The binder covers a long, mostly hydrophobic helical surface on a bacterial mobilisation domain-containing protein from Bacteroidota. It is a 79-residue minibinder that lays two helices along this surface. Every structure and outcome here is computed, and no binding has been measured.

Target: MARKKSAEPQKILSRVLRIRLTDAAFLRLEKISKSSDCRTVGEAARKILSQEKITLFYKDITLNSAMEELALIRKELRAIGININQITKAFHSDKRVHSQAIQVAKVTQLYQQVEAKTATLLLIINRLAERWLPRS

Starting binder: NKIKEALKSIRNILKTNKTLYVEIMNALFKAPGKDDDDDDDDDPFPKLIEEMRENADEQVERFMSIIETLEEFEEILPE

This is the structural model for those sequences.
């Protein structure tokens, strides 16, 4: 949705300031702009200089929610492991190569399901890493 | 810490699953040298088995990467 740019005279941006920043300072502003309601690095810098409030976006990460997701993934992976163990027993019960190849094909399909669950796991790990790796 | 314990449990489940997968793959492929014996079977099935082996090796590599990622993350977590 497009918004009009000027609604109040005292909020008109009429002056330009050009300054040089160290790479570290620029990266800090860039990080603020990407994790806030600011659209650009310039907007973030302007709000800081004007002492305007910047709304920082925090991902809604609760330890309780993360534990529930981890418990579900653990349960699902354990169920897949039980199926793999059963297929492994069937594999050893019939030594004909065609029969064993069929069991391997079944296990391969189950491992594809494991990979899908690990993708979800990595997303959870990303959210936890943001919580446990603070910046000084 | 309950999160660290949950991640460790999940990693152990993945290791067990990988070990079982490797065991049946190795068992299926344990006779690659037998193809050179005096066997008149020119069945195309050995090519299918070799393709399954190559696919399995790729899947195991992806499993090892995931397990390593879990191990690295567990080391970062505080007690």

Each trial mutates the running best, which at first is the starting binder.

## Trial 1

Binder Leu14, in the first helix, rests against target Leu77 and Thr118. How does p.Leu14Met compare with the running best in affinity?

Result: It is predicted to fall short, with no reliable placement on the target. Flexible methionine may fill this space less firmly than leucine.

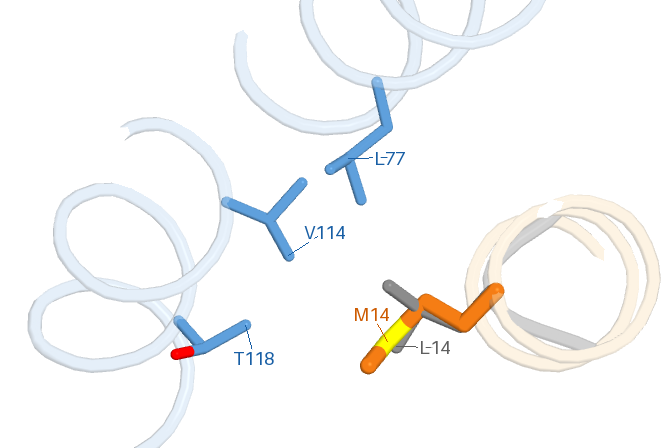
p.Leu14Met beside target Leu77, Val114 and Thr118, with the old side chain gray, the new one orange and target residues blue. These views use one predicted model apiece and draw its polar contacts as dashes; the text counts only contacts that most of the models share.

## Trial 2

Binder Ile3 touches target Leu63, Met67 and Leu128, while binder Leu70, in the second helix, touches target Leu121 and Ile125. Is p.Ile3Leu + p.Leu70Pro worth pursuing?

Result: No, predicted binding is far worse, and the complex is uncertain. Proline could disrupt the second helix, though neither mutation is tested alone.

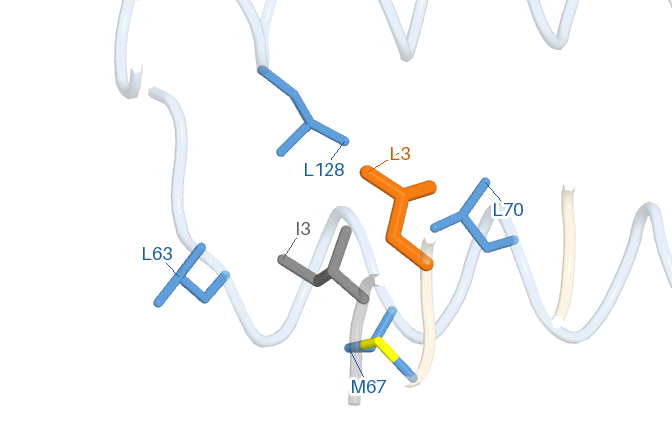
p.Ile3Leu overlaid on the earlier pose, near target Leu63, Met67, Leu70 and Leu128.

## Trial 3

Binder Ile66, in the second helix, lies against target Thr118. Does p.Ile66Leu improve, impair or maintain binding?

Result: It likely impairs binding, and the prediction settles on no clear arrangement. The two residues are equal in size, so branching close to the backbone may matter here.

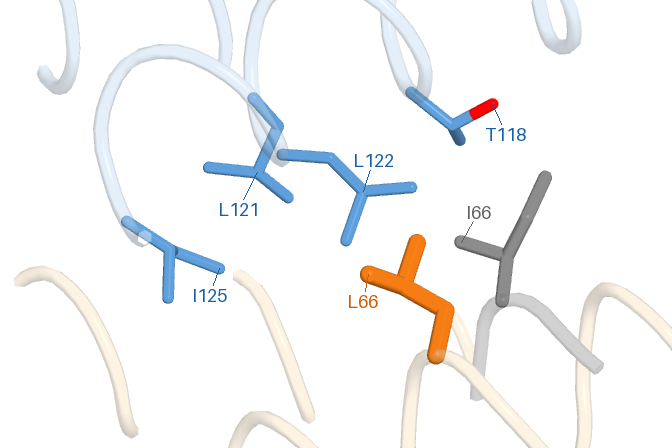
p.Ile66Leu with target Thr118, Leu121, Leu122 and Ile125.

## Trial 4

Binder Ile10 meets target Leu70, Arg74 and Leu121, and binder Phe45, in the second helix, meets target Val97, His98 and Ala101. How does p.Ile10Leu + p.Phe45Leu compare with the running best?

Result: Its predicted affinity is lower, and its position is unresolved. Both mutations keep hydrophobic character, so altered shape at either site may be responsible.

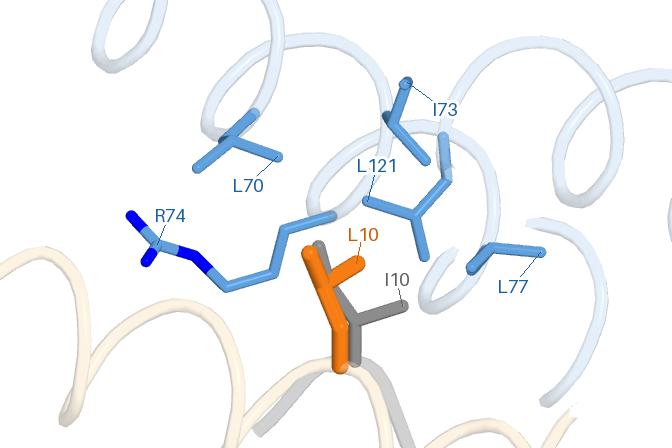
p.Ile10Leu among target Leu70, Ile73, Arg74, Leu77 and Leu121.

## Trial 5

Late in the second helix, binder Phe73 covers target Ile125, Leu128 and Ala129. In the following loop, binder Leu77 touches target Trp132. Is p.Phe73Ala + p.Leu77Glu worth pursuing?

Result: No, it is expected to bind far worse, and no dependable complex emerges. Removing a ring and adding a charge probably weaken this hydrophobic patch, in unknown proportions.

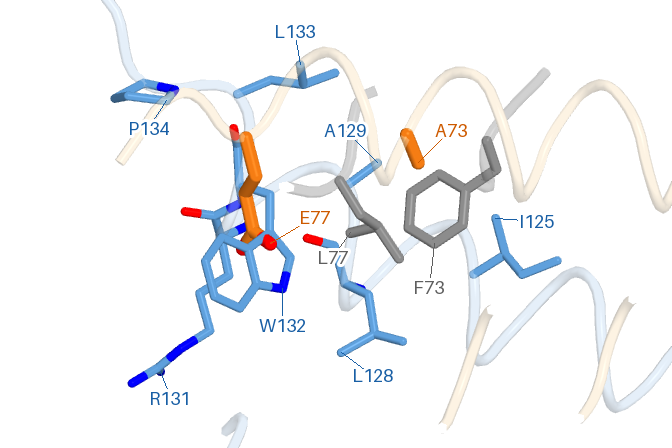
p.Phe73Ala + p.Leu77Glu superimposed on the earlier pose, near target Ile125, Leu128, Ala129 and Trp132.

## Trial 6

Binder Ala6 sits against target Leu70, and binder Leu77 against target Trp132. Estimate the effect of p.Ala6Phe + p.Leu77Arg on binding.

Result: Binding is predicted to be severely impaired, with no trustworthy placement. The ring may crowd the first helix's interface, or arginine may replace leucine's hydrophobic contact poorly.

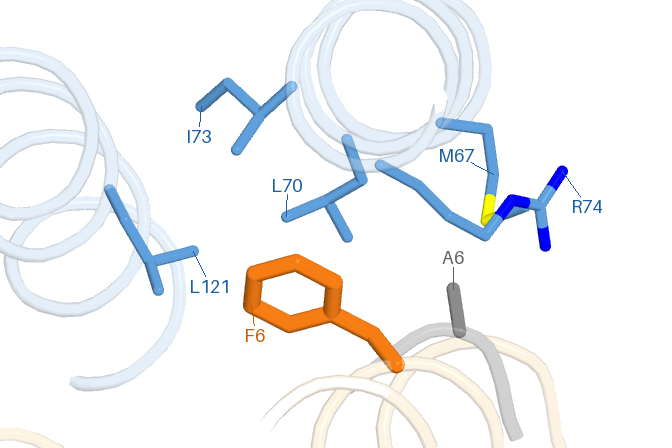
p.Ala6Phe overlaid on the earlier pose, beside target Met67, Leu70 and Arg74.

## Trial 7

Early in the first helix, binder Lys2 touches target Met67, and binder Ala6 touches target Leu70. How does p.Lys2Ile + p.Ala6Val compare in affinity?

Result: It closely matches the running best in the prediction and is not adopted. Both new side chains keep the same partners, so the extra hydrophobicity seems to add little.

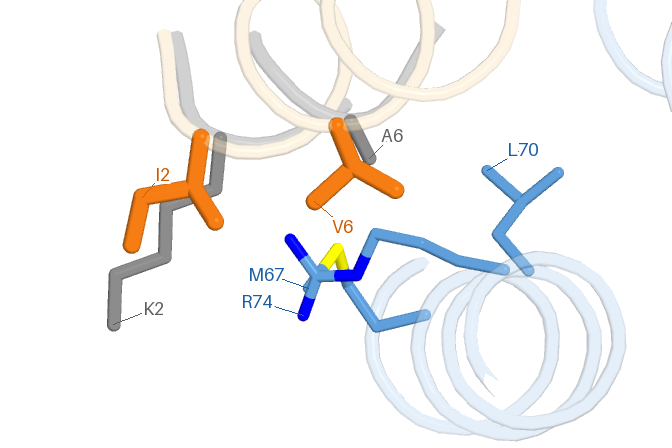
p.Lys2Ile + p.Ala6Val with target Met67, Leu70 and Arg74.

## Trial 8

Binder Ser9 only grazes target Arg74, while binder Leu14 contacts target Leu77 and Thr118. Is p.Ser9Glu + p.Leu14Tyr worth pursuing?

Result: Yes, predicted binding is far better, and this becomes the running best. Glu9 lies along target Arg74 and forms a salt bridge with it. Tyr14 nestles against target Leu77 and Leu121 and hydrogen-bonds to target Thr118.

Unlike methionine, tyrosine offers a rigid ring and a hydroxyl, which plausibly suit this partly polar site. Either mutation could drive the gain, and a few contacts elsewhere shift too.

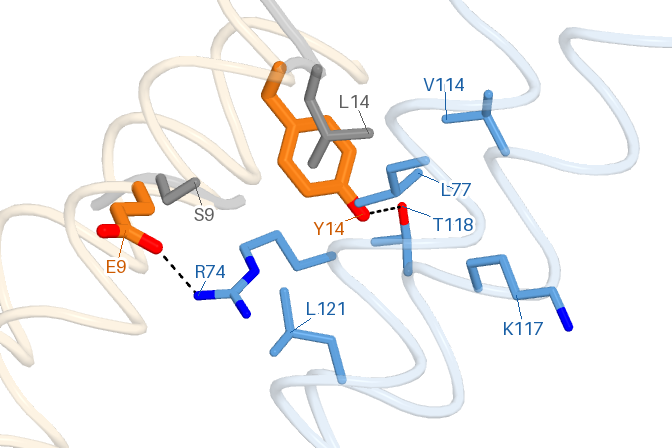
p.Ser9Glu + p.Leu14Tyr with target Arg74, Leu77, Thr118 and Leu121.

## Trial 9

Binder Ile10 contacts target Leu70, Arg74 and Leu121. In the second helix, binder Arg62 forms a salt bridge with target Glu115. Does p.Ile10Leu + p.Arg62Asn improve, impair or maintain binding?

Result: A large impairment is predicted. Leu10 trades target Leu121 for Ile73, and Asn62 gives up the salt bridge for a hydrogen bond to target Tyr111. Either exchange could be costly.

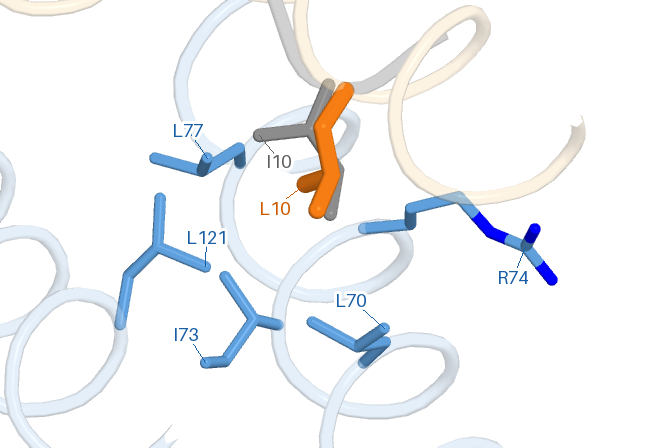
p.Ile10Leu near target Leu70, Ile73, Arg74 and Leu121.

## Trial 10

Binder Pro78, in the terminal loop, leans on target Trp132. How does p.Pro78Lys compare with the running best?

Result: Its predicted affinity falls far short, and its placement is doubtful. Proline's rigid ring may both steady the loop and fit against tryptophan better than flexible lysine does.

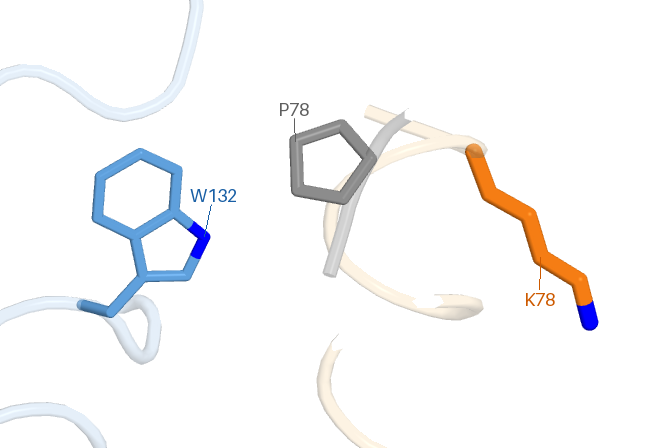
p.Pro78Lys superimposed on the earlier pose, beside target Trp132.

## Trial 11

Binder Phe73 spans target Ile125, Leu128 and Ala129. Is p.Phe73Leu worth pursuing?

Result: No, modelled binding is far worse. Leu73 reaches only target Ile125, suggesting that the patch needs the breadth of an aromatic ring.

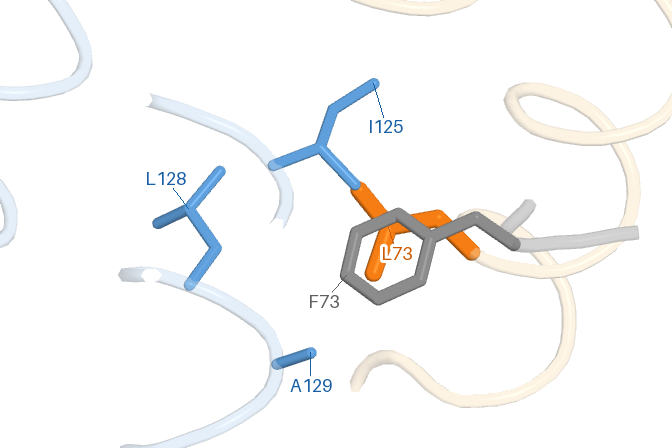
p.Phe73Leu with target Ile125, Leu128 and Ala129.

## Trial 12

Binder Leu20, within the first helix, touches target Ile84. Estimate the effect of p.Leu20Pro on binding.

Result: It likely impairs binding, according to the prediction. Pro20 keeps target Ile84 and adds Thr88, while other contacts rearrange. These contacts do not explain the loss, but proline may strain the helix.

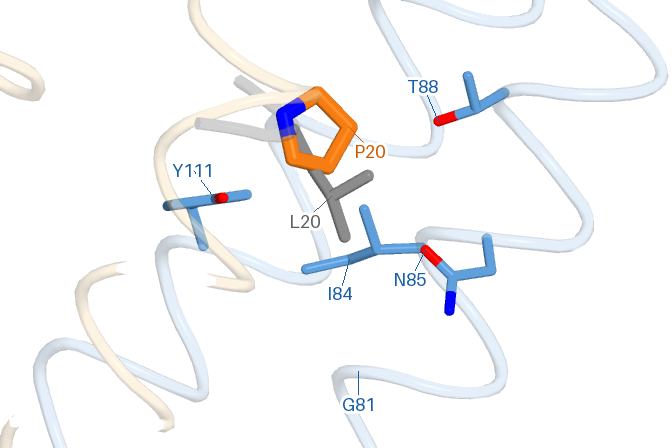
p.Leu20Pro near target Gly81, Ile84, Asn85 and Thr88.

## Trial 13

Binder Lys2 touches target Met67, and binder Phe45 rests on target Val97, Gln100 and Ala101. How does p.Lys2Tyr + p.Phe45Ser compare in affinity?

Result: It is predicted to fall short of the running best. Tyr2 keeps target Met67, but Ser45 makes no lasting contact, and binder Leu28 and Met52 lose target Phe91 and Val104, respectively. Losing the ring at 45 may loosen this end, although its effect is not isolated.

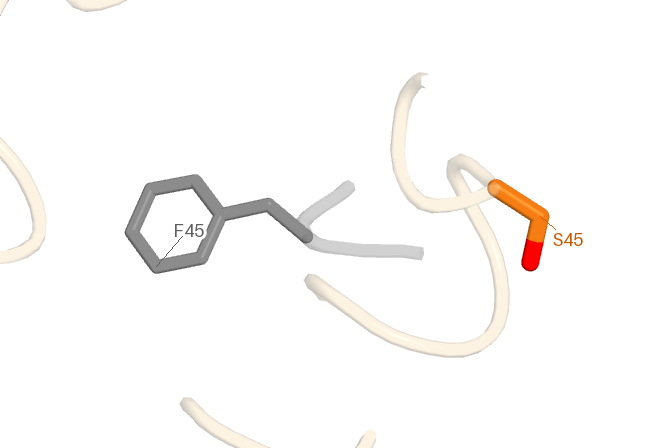
p.Phe45Ser with the old binder overlaid on the new pose and no target residue near enough to draw.

## Trial 14

Binder Phe45 contacts target Val97, Gln100 and Ala101, while binder Phe73 contacts target Ile125, Leu128 and Ala129. Is p.Phe45Leu + p.Phe73Leu worth pursuing?

Result: No, it is expected to bind far worse, with no well-defined complex. Since p.Phe73Leu alone causes a large predicted loss, this says little about position 45.

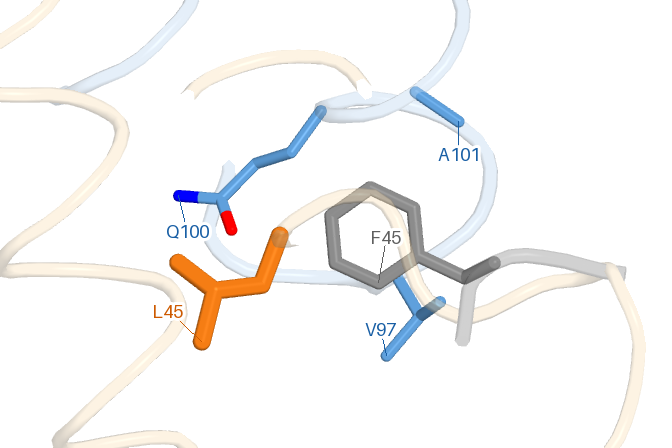
p.Phe45Leu overlaid on the earlier pose, near target Val97, Gln100 and Ala101.

## Trial 15

Binder Gln59, in the second helix, just brushes target Tyr111. Does p.Gln59Asn improve, impair or maintain binding?

Result: Predicted binding improves, and the mutation joins the running best. Asn59 settles against target Tyr111 and hydrogen-bonds to it, while binder Ile24 regains contact with target Phe91. The shorter side chain probably positions its amide better.

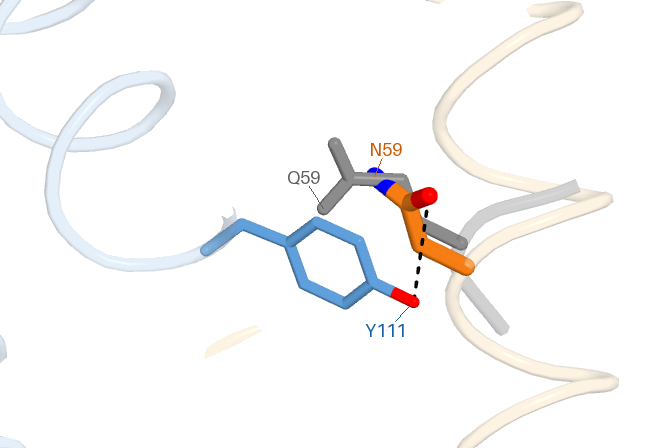
p.Gln59Asn beside target Tyr111.

## Trial 16

Binder Ile66 contacts target Thr118, Leu121 and Leu122, and binder Leu77 contacts target Trp132. How does p.Ile66Val + p.Leu77Ile compare with the running best?

Result: Predicted affinity is about the same, and the pair is not adopted. Ile77 keeps target Trp132, while Val66 only skims target Thr118 and Leu121. Valine shares isoleucine's branching near the backbone, which may explain why it seems better tolerated than leucine.

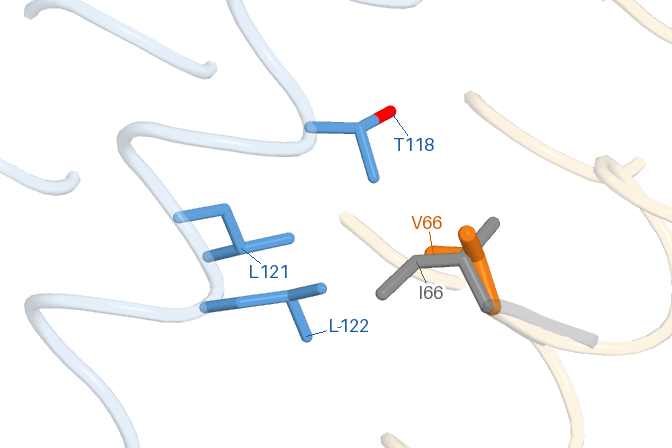
p.Ile66Val with target Thr118, Leu121 and Leu122.

## What the target wants

The best design carries p.Ser9Glu + p.Leu14Tyr + p.Gln59Asn. It is predicted to bind far better than the starting binder, through a confidently modelled interface.

Final binder: NKIKEALKEIRNIYKTNKTLYVEIMNALFKAPGKDDDDDDDDDPFPKLIEEMRENADENVERFMSIIETLEEFEEILPE

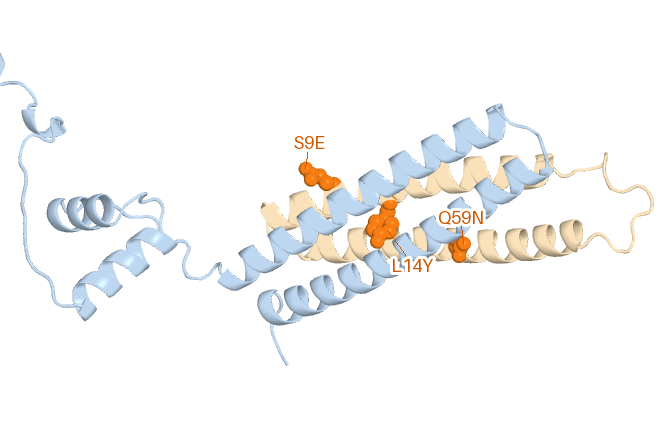
The final complex, with the target pale blue, the binder pale orange and side chains that differ from the start as orange spheres.

The predictions favor a long hydrophobic interface with well-placed polar partners. Binder Glu9 and Arg62 pair with target Arg74 and Glu115, and binder Tyr14 and Asn59 hydrogen-bond to target Thr118 and Tyr111. Of these four, only position 59 shows a benefit in isolation.

At the binder's tail, the predictions favor broad Phe73 over target Ile125, Leu128 and Ala129, with Pro78 and an aliphatic residue at 77 against target Trp132. They also favor branching near the backbone at binder position 66 and, less certainly, keeping Ile10 and Phe45. Binder Tyr21, Ile24, Leu28 and Phe63 supply further hydrophobic contacts but are untested.

The predictions argue against proline within the binder's helices, methionine at 14, leucine at 66, a smaller side chain at 73 and lysine at 78. Charge at 77 is also suspect, though it is only tried alongside other mutations.